# A nanobody against a bacterial glyoxalase/bleomycin resistance protein/dioxygenase

The target is a bacterial glyoxalase/bleomycin resistance protein/dioxygenase: MDYKFSHIGIPTTENKNWDGFYEPGKIHYTEFNKDEYSIEWVKFDADSPMPELMRTVPHVAYFVDNMEDALQGKDILVDTFSPAEGVRVAFIKHNGTPVEFMEVKE

The starting nanobody, numbered sequentially rather than by an antibody scheme: EVQLVESGGGLVQPGRSLTLSCAASGFIFRKAIMGWYRQAPGKQRELVAAIYLFVTNYADSVKGRFTISRDNAKNSIYLQMNSLRPEDTALYYCAAREGFYSPDDSYWGQGTQVTVSS

This is the structural model for those sequences.
Amino acid sequence: MDYKFSHIGIPTTENKNWDGFYEPGKIHYTEFNKDEYSIEWVKFDADSPMPELMRTVPHVAYFVDNMEDALQGKDILVDTFSPAEGVRVAFIKHNGTPVEFMEVKE
Amino acid sequence: EVQLVESGGGLVQPGRSLTLSCAASGFIFRKAIMGWYRQAPGKQRELVAAIYLFVTNYADSVKGRFTISRDNAKNSIYLQMNSLRPEDTALYYCAAREGFYSPDDSYWGQGTQVTVSS
Repeated sequence: MDYKFSHIGIPTTENKNWDGFYEPGKIHYTEFNKDEYSIEWVKFDADSPMPELMRTVPHVAYFVDNMEDALQGKDILVDTFSPAEGVRVAFIKHNGTPVEFMEVKE
Repeated sequence: EVQLVESGGGLVQPGRSLTLSCAASGFIFRKAIMGWYRQAPGKQRELVAAIYLFVTNYADSVKGRFTISRDNAKNSIYLQMNSLRPEDTALYYCAAREGFYSPDDSYWGQGTQVTVSS
């Protein structure tokens, strides 16, 4: 599996100038590709359904060519969902750390 | 002010090649998501190819025939189109997005016509 670095997600309780809001996860976010250091700042509303680990620990994200292959044998934290058209993401737990896989399709 | 200027379109015979170019200005090019879209008469605009950093994505209909590339020093992207078919006939647009998830910062060029005909 070829993992290509995408971004680092850092959870925060501070209000920032958010670029968007992912309603199903109750996640306010900044666009990582606008950031000089490829950081995605995220803030979870109190009623977010996302796991505590994701809401409290920074994650590292990688592009993968095939989500199903990437997830094989992994400790799945959040199973595959689509935050935007043409994009699927999933989170695994790796040594207590959330790791995000991102699959981009047409 | 954001500008995207396409060039390189034309009339070519089936089986031939063309290279499209898009020169960009007015945004941070190296971090933008860049792409080529096309629209044939009576059809909806469709993604042809996209590039973000070193990650590329292609429509199934062009995979193996078209190659997107970027040159950050020239603020440009290219589309190498090989083995052209009549169904590739379309107006080809360069597009840029500054946000990965949000289309609100999307920019479009005027398009360059590619016509594949004998």

All structures and effects on binding described here are computed, and none is measured.

## The tip of CDR3

The first variant combines Phe100Leu and Tyr101His in the binder and is predicted to impair binding relative to the baseline, here the starting design. The original Phe100 rests on target Phe32, Phe63, Val87 and Met102, while Tyr101 covers a patch that includes target Tyr29, Pro83 and Ala84. The variant cannot be placed reliably. Smaller side chains probably cover this largely nonpolar surface less well, though the edits cannot be judged separately.

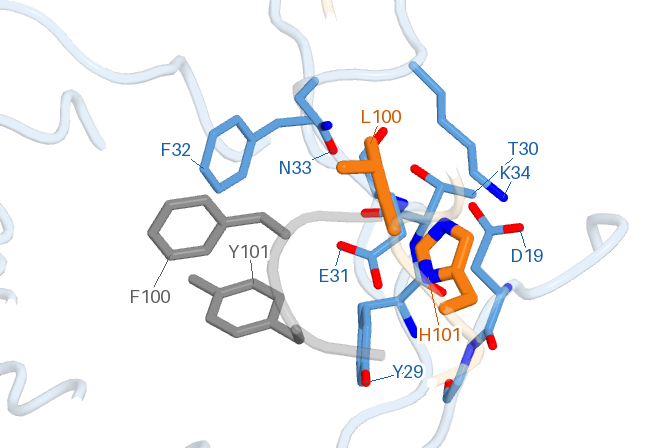
Phe100Leu and Tyr101His laid onto the baseline pose near target Tyr29, Glu31 and Phe32, with old side chains gray, new ones orange and target residues blue. Each close-up shows one of several predicted models, with close polar atoms joined by dashes; some don't hold up in repeat predictions, and the text doesn't count them.

Pairing Gly99Glu with Phe100Leu comes out behind in the prediction. Binder Gly99 lies just within reach of target Glu31, Asn33 and Lys34, and the variant has no dependable pose. Crowding, repulsion from Glu31 or loss of the aromatic ring could each contribute.

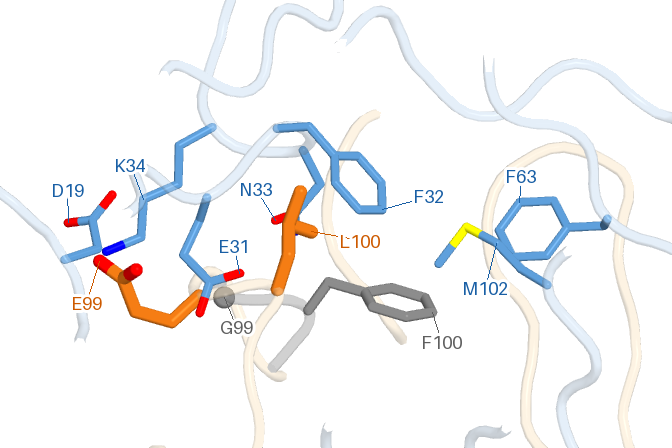
Gly99Glu and Phe100Leu laid onto the baseline pose near target Glu31, Phe32, Lys34 and Phe63.

## Around target Asn33 and Lys34

Lys31Leu with Glu98Leu is predicted to be tolerated, without gain, so the baseline stays. In CDR1, Lys31 hydrogen-bonds to target Asn33, Asp35 and Ser38, whereas Leu31 lies against target Lys34. The new packing may offset the lost polar contacts. Binder position 98 keeps its backbone hydrogen bond to Asn33.

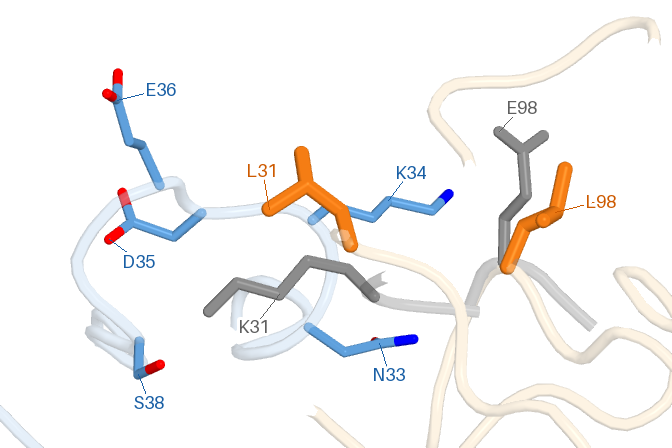
Lys31Leu and Glu98Leu beside target Asn33, Lys34, Asp35 and Ser38.

Glu98Arg alone comes out about level in the prediction and is not retained. Both residues bond to target Asn33 through the binder's backbone, which may explain why reversing the charge matters so little.

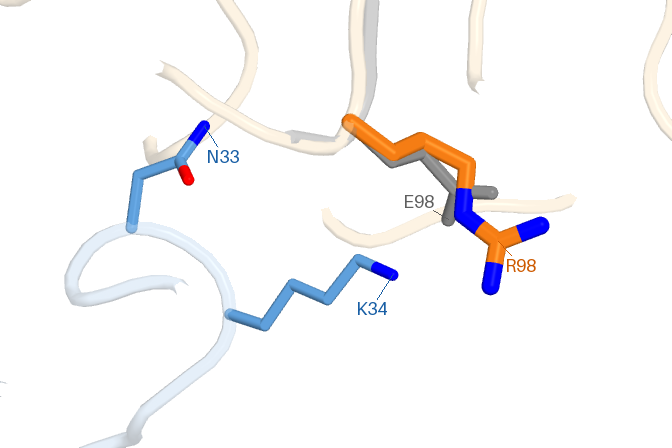
Glu98Arg beside target Asn33 and Lys34.

Gly99Tyr is predicted to be damaging. The glycine's light contact with target Glu31, Asn33 and Lys34 gives way to an uncertain binding position. As with glutamate here, a large side chain may lack room, or the loop may need a backbone conformation that glycine adopts more easily.

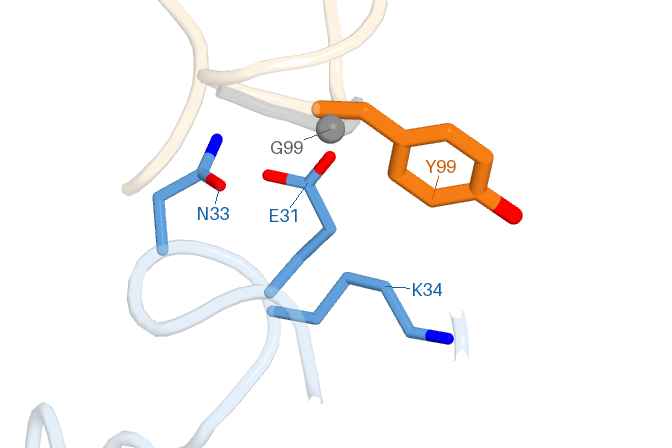
Gly99Tyr near target Glu31, Asn33 and Lys34.

## CDR2 and the neighboring CDR1

Phe54Asp is predicted to improve binding and enters the baseline. The binder's phenylalanine only grazes target Lys4, while the aspartate forms a backbone hydrogen bond to it. A small acidic residue plausibly suits the positively charged lysine better than an underused hydrophobic ring.

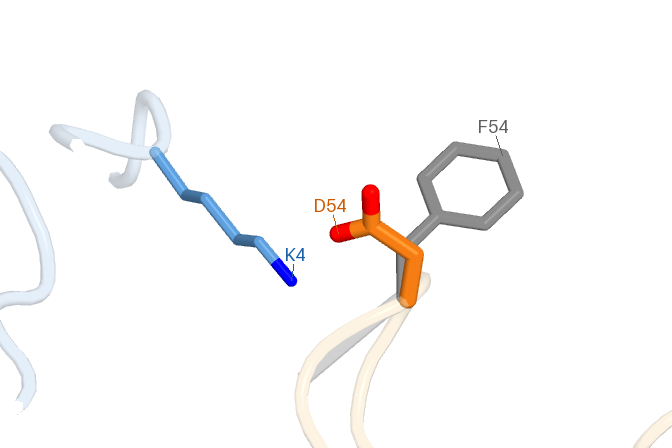
Phe54Asp beside target Lys4.

Asp54Glu together with Val55Thr comes out behind in the prediction. In the baseline, Asp54 bonds to target Lys4, and Val55 sits against Lys4 and target Phe63. The variant's placement is unreliable. Its charge is unchanged, so the longer acid or the new hydroxyl beside a nonpolar ring may be responsible.

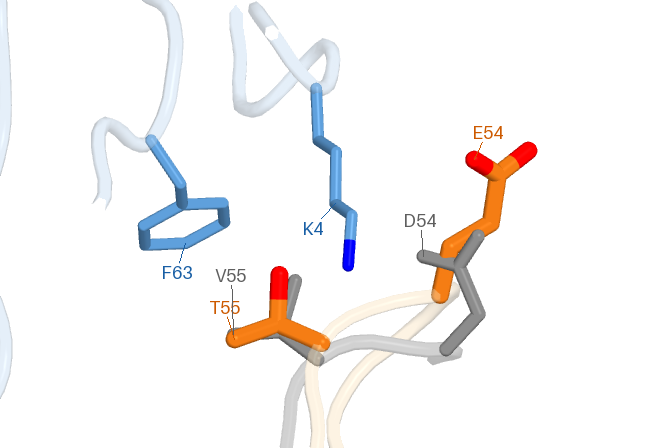
Asp54Glu and Val55Thr near target Lys4 and Phe63.

The combination of Lys31Arg and Leu53Gln is predicted to be advantageous, and both edits are carried forward. Arg31 keeps the backbone bond to target Asn33, gives up target Ser38, and reaches the backbone of target Lys34 while lying against Glu36. Elsewhere, binder Asn57 gains a hydrogen bond to the backbone of target Glu106. Arginine may suit the acidic surroundings, and neither residue at 53 touches the target consistently, but neither edit is tested alone.

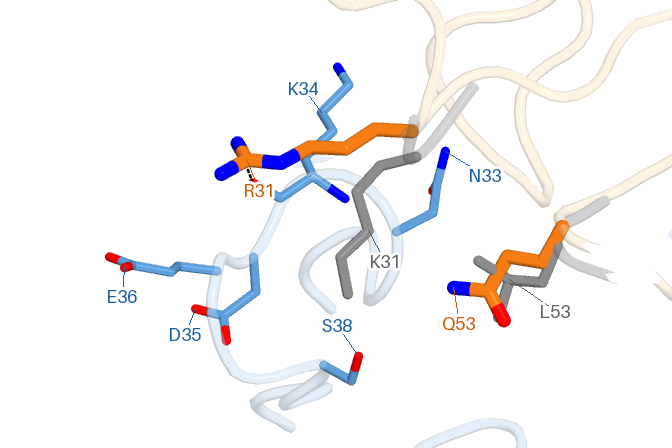
Lys31Arg and Leu53Gln with target Asn33, Lys34, Glu36 and Ser38.

Tyr52Lys with Val55Thr is predicted to impair binding. Tyr52 spans target Phe32, Asn33 and Phe63, whereas lysine merely brushes target Val104, and Thr55 loses the valine's hold on Lys4 and Phe63. Nearby contacts shift as well: binder Gln53 meets Phe63, but Asn57 loses its bond to Glu106. Uncovering the target's aromatic patch is a likely cost of the pair.

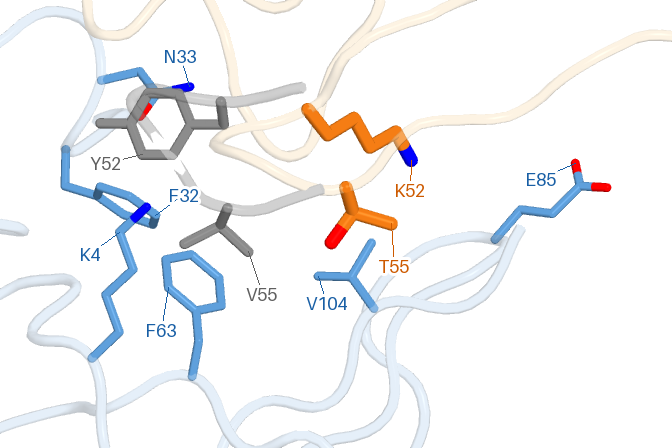
Tyr52Lys and Val55Thr near target Lys4, Phe32, Phe63 and Val104.

Ile33Ser in the binder is predicted to be damaging. Isoleucine makes only glancing contact with target Asn33, and serine makes none that persists. So small a difference hardly explains the result, although the branched nonpolar side chain may support the binder's own loops.

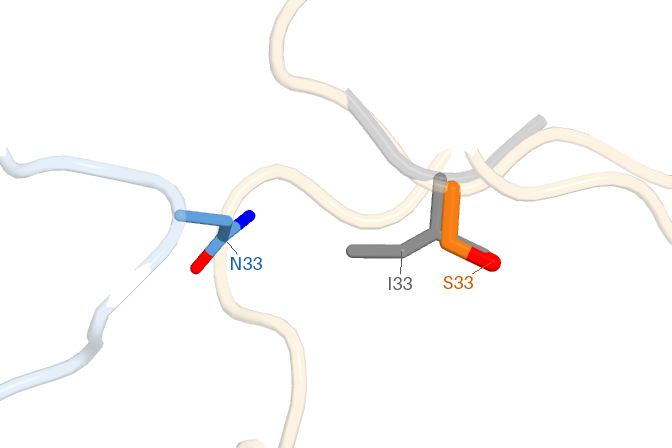
Binder Ile33Ser beside target Asn33.

## CDR3 and the hydrophobic patch

Arg31Lys combined with Phe100Ile comes out far behind in the prediction. The edits remove the arginine that reaches target Lys34 and Glu36 and the ring seated on target Phe32, Phe63, Val87 and Met102, leaving no trustworthy pose. Because lysine at 31 is compatible with the starting interface, suspicion falls mainly on isoleucine, though it is not isolated.

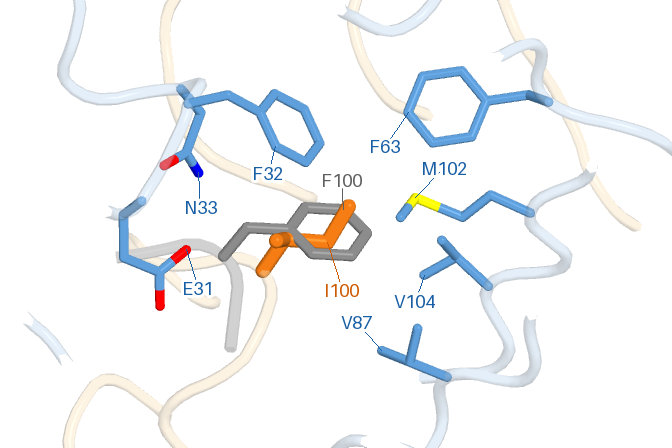
Phe100Ile among target Phe32, Phe63, Val87 and Met102.

Tyr101Met is predicted to impair binding. Methionine preserves the backbone bond to target Glu31 and the packing against Tyr29, Glu31 and Pro83, but no longer reaches target Phe32. A flexible chain appears to fill this broad site less completely than a flat ring.

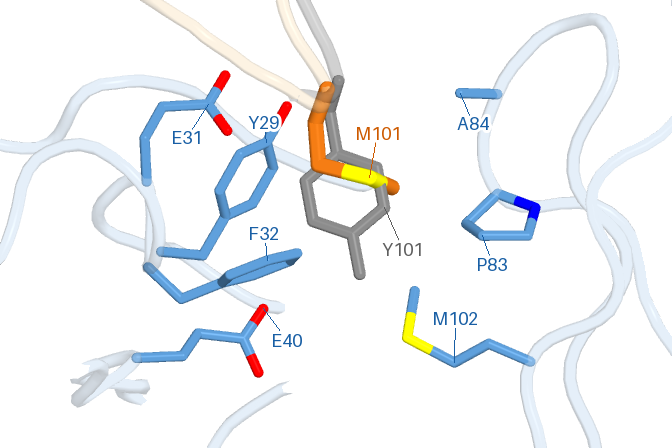
Tyr101Met near target Tyr29, Glu31, Phe32 and Pro83.

Phe100Glu is predicted to be severely damaging. Phenylalanine combines hydrophobic packing with backbone bonds to target Glu31 and Asn33, and with glutamate no convincing complex emerges. Burying a carboxylate among nonpolar side chains would cost its hydration with little in return.

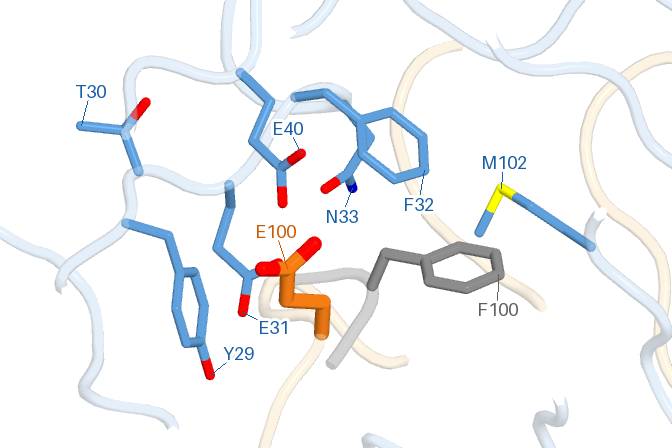
Phe100Glu laid onto the baseline pose near target Glu31, Phe32, Asn33 and Met102.

With Phe100Arg, the design falls far behind in the prediction. Its position on the target is again uncertain, so nothing can be said to replace the ring's contacts. Since both charges fare badly, as do the paired edits containing leucine or isoleucine, the site seems to favor aromatic shape as well as hydrophobicity.

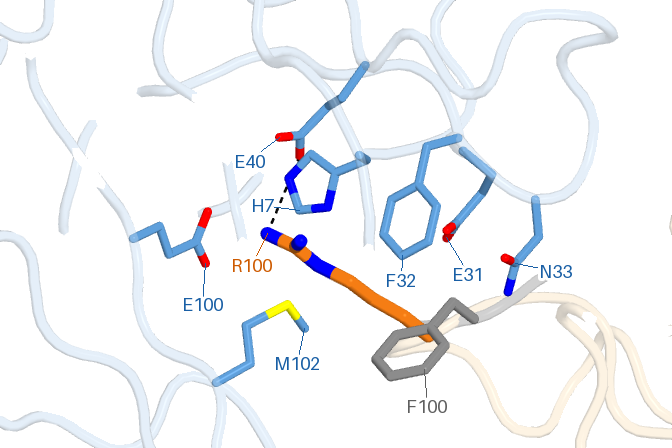
Phe100Arg near target His7, Phe32, Glu40, Glu100 and Met102.

## The polar rim at target Lys34

Arg31His with Asp105Glu is predicted to be damaging. His31 keeps the backbone bond to target Asn33 and lies against Asn33 and Lys34, but lacks arginine's bond to the Lys34 backbone and its contact with Glu36. Binder Glu105 preserves the salt bridge to Lys34. Histidine's shorter reach or an altered bridge geometry could account for the loss.

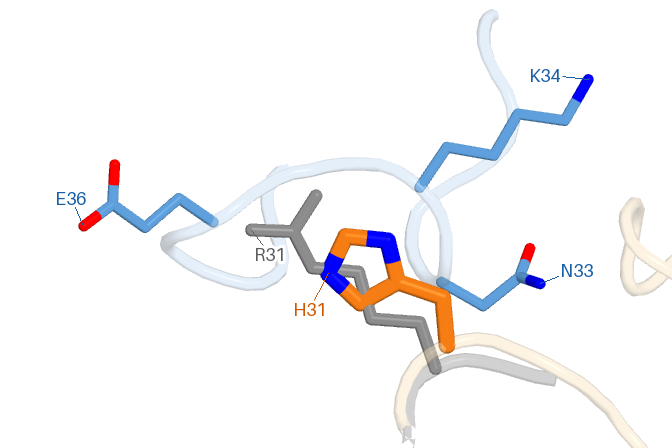
Arg31His beside target Asn33, Lys34 and Glu36.

Glu98Trp comes out behind in the prediction. The backbone bond to target Asn33 survives and binder Ile33 gains packing there, but Arg31 loses its bond to the backbone of target Lys34. Although position 98 accepts leucine and arginine in earlier variants, a bulky, rigid indole may disturb its neighbors.

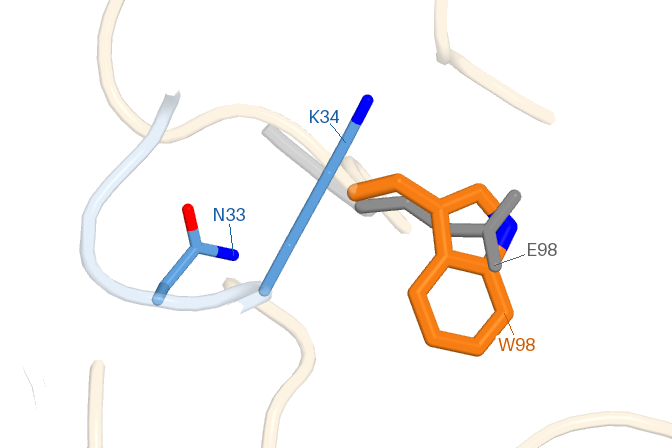
Glu98Trp beside target Asn33 and Lys34.

## CDR2 and the target's termini

The reversion Asp54Phe is predicted to impair binding. In the current baseline, Asp54 lies against target Lys4 and forms a salt bridge with it, while phenylalanine scarcely reaches it. This agrees with the forward edit and supports a preference for a small acidic residue here.

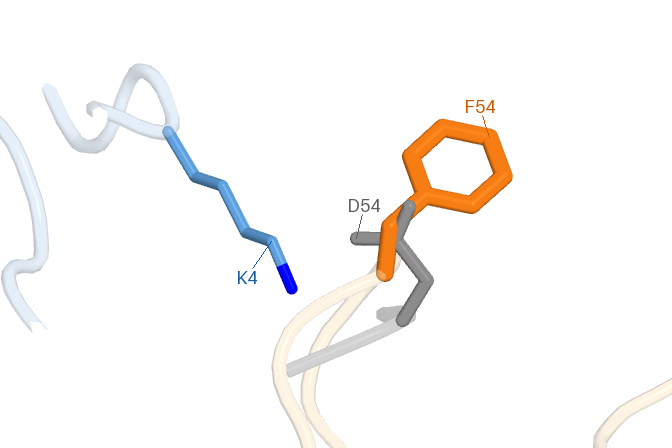
Asp54Phe beside target Lys4.

Asn57Val comes out ahead in the prediction and joins the baseline. Asparagine contacts target Lys105 and Glu106 and bonds to the latter's backbone. Valine gives up that bond but extends the packing to target Val104. The added nonpolar contact seems to outweigh both the lost bond and the Asp54 salt bridge, which also disappears.

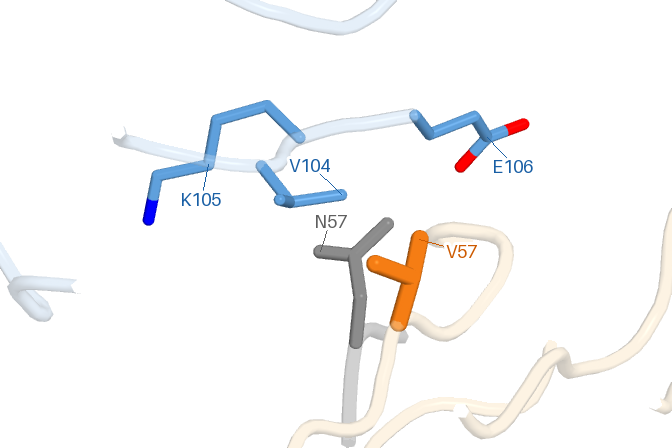
Asn57Val against target Val104, Lys105 and Glu106.

## CDR1 and CDR3 at target Asn33

Ile33Val with Glu98Arg is predicted to improve binding, and both edits are kept. Valine touches target Asn33 as lightly as isoleucine does, and Arg98 makes the same backbone bond as glutamate, so the contacts do not explain the gain. Glu98Arg alone is neutral on an earlier baseline, but that does not establish valine as the cause here.

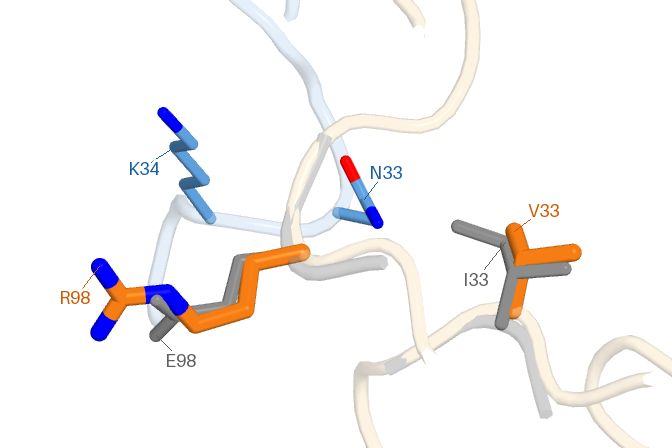
Ile33Val and Glu98Arg beside target Asn33 and Lys34.

## The whole interface

The best design carries Lys31Arg, Ile33Val, Leu53Gln, Phe54Asp, Asn57Val and Glu98Arg. It comes out far ahead of the start in the prediction, with a confidently modelled interface.

Its sequence is: EVQLVESGGGLVQPGRSLTLSCAASGFIFRRAVMGWYRQAPGKQRELVAAIYQDVTVYADSVKGRFTISRDNAKNSIYLQMNSLRPEDTALYYCAARRGFYSPDDSYWGQGTQVTVSS

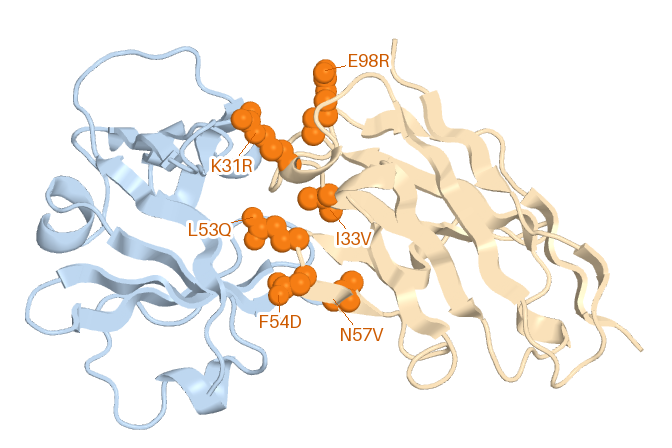
The whole final complex, with the target pale blue, the binder pale orange and side chains that differ from the start as orange spheres.

The predictions favor a binder with an aromatic core: Phe100 on target Phe32, Phe63, Val87 and Met102, Tyr101 across target Tyr29, Phe32 and Pro83, and Tyr52 with Val55 beside target Phe63. Backbone hydrogen bonds from binder positions 31, 98 and 100 to 102 secure this core to target Glu31 and Asn33.

Around the core, they favor aspartate at 54 by target Lys4 and valine at 57 against the target's C-terminal residues. The best design also keeps Asp105 paired with target Lys34 and has arginine at 31 and 98 and valine at 33, though the gains from those edits appear only in combinations.

The predictions weigh most heavily against charge at binder position 100. They also discourage removing the core's aromatic rings, replacing Gly99 with a large residue, and placing serine at 33, phenylalanine at 54 or tryptophan at 98.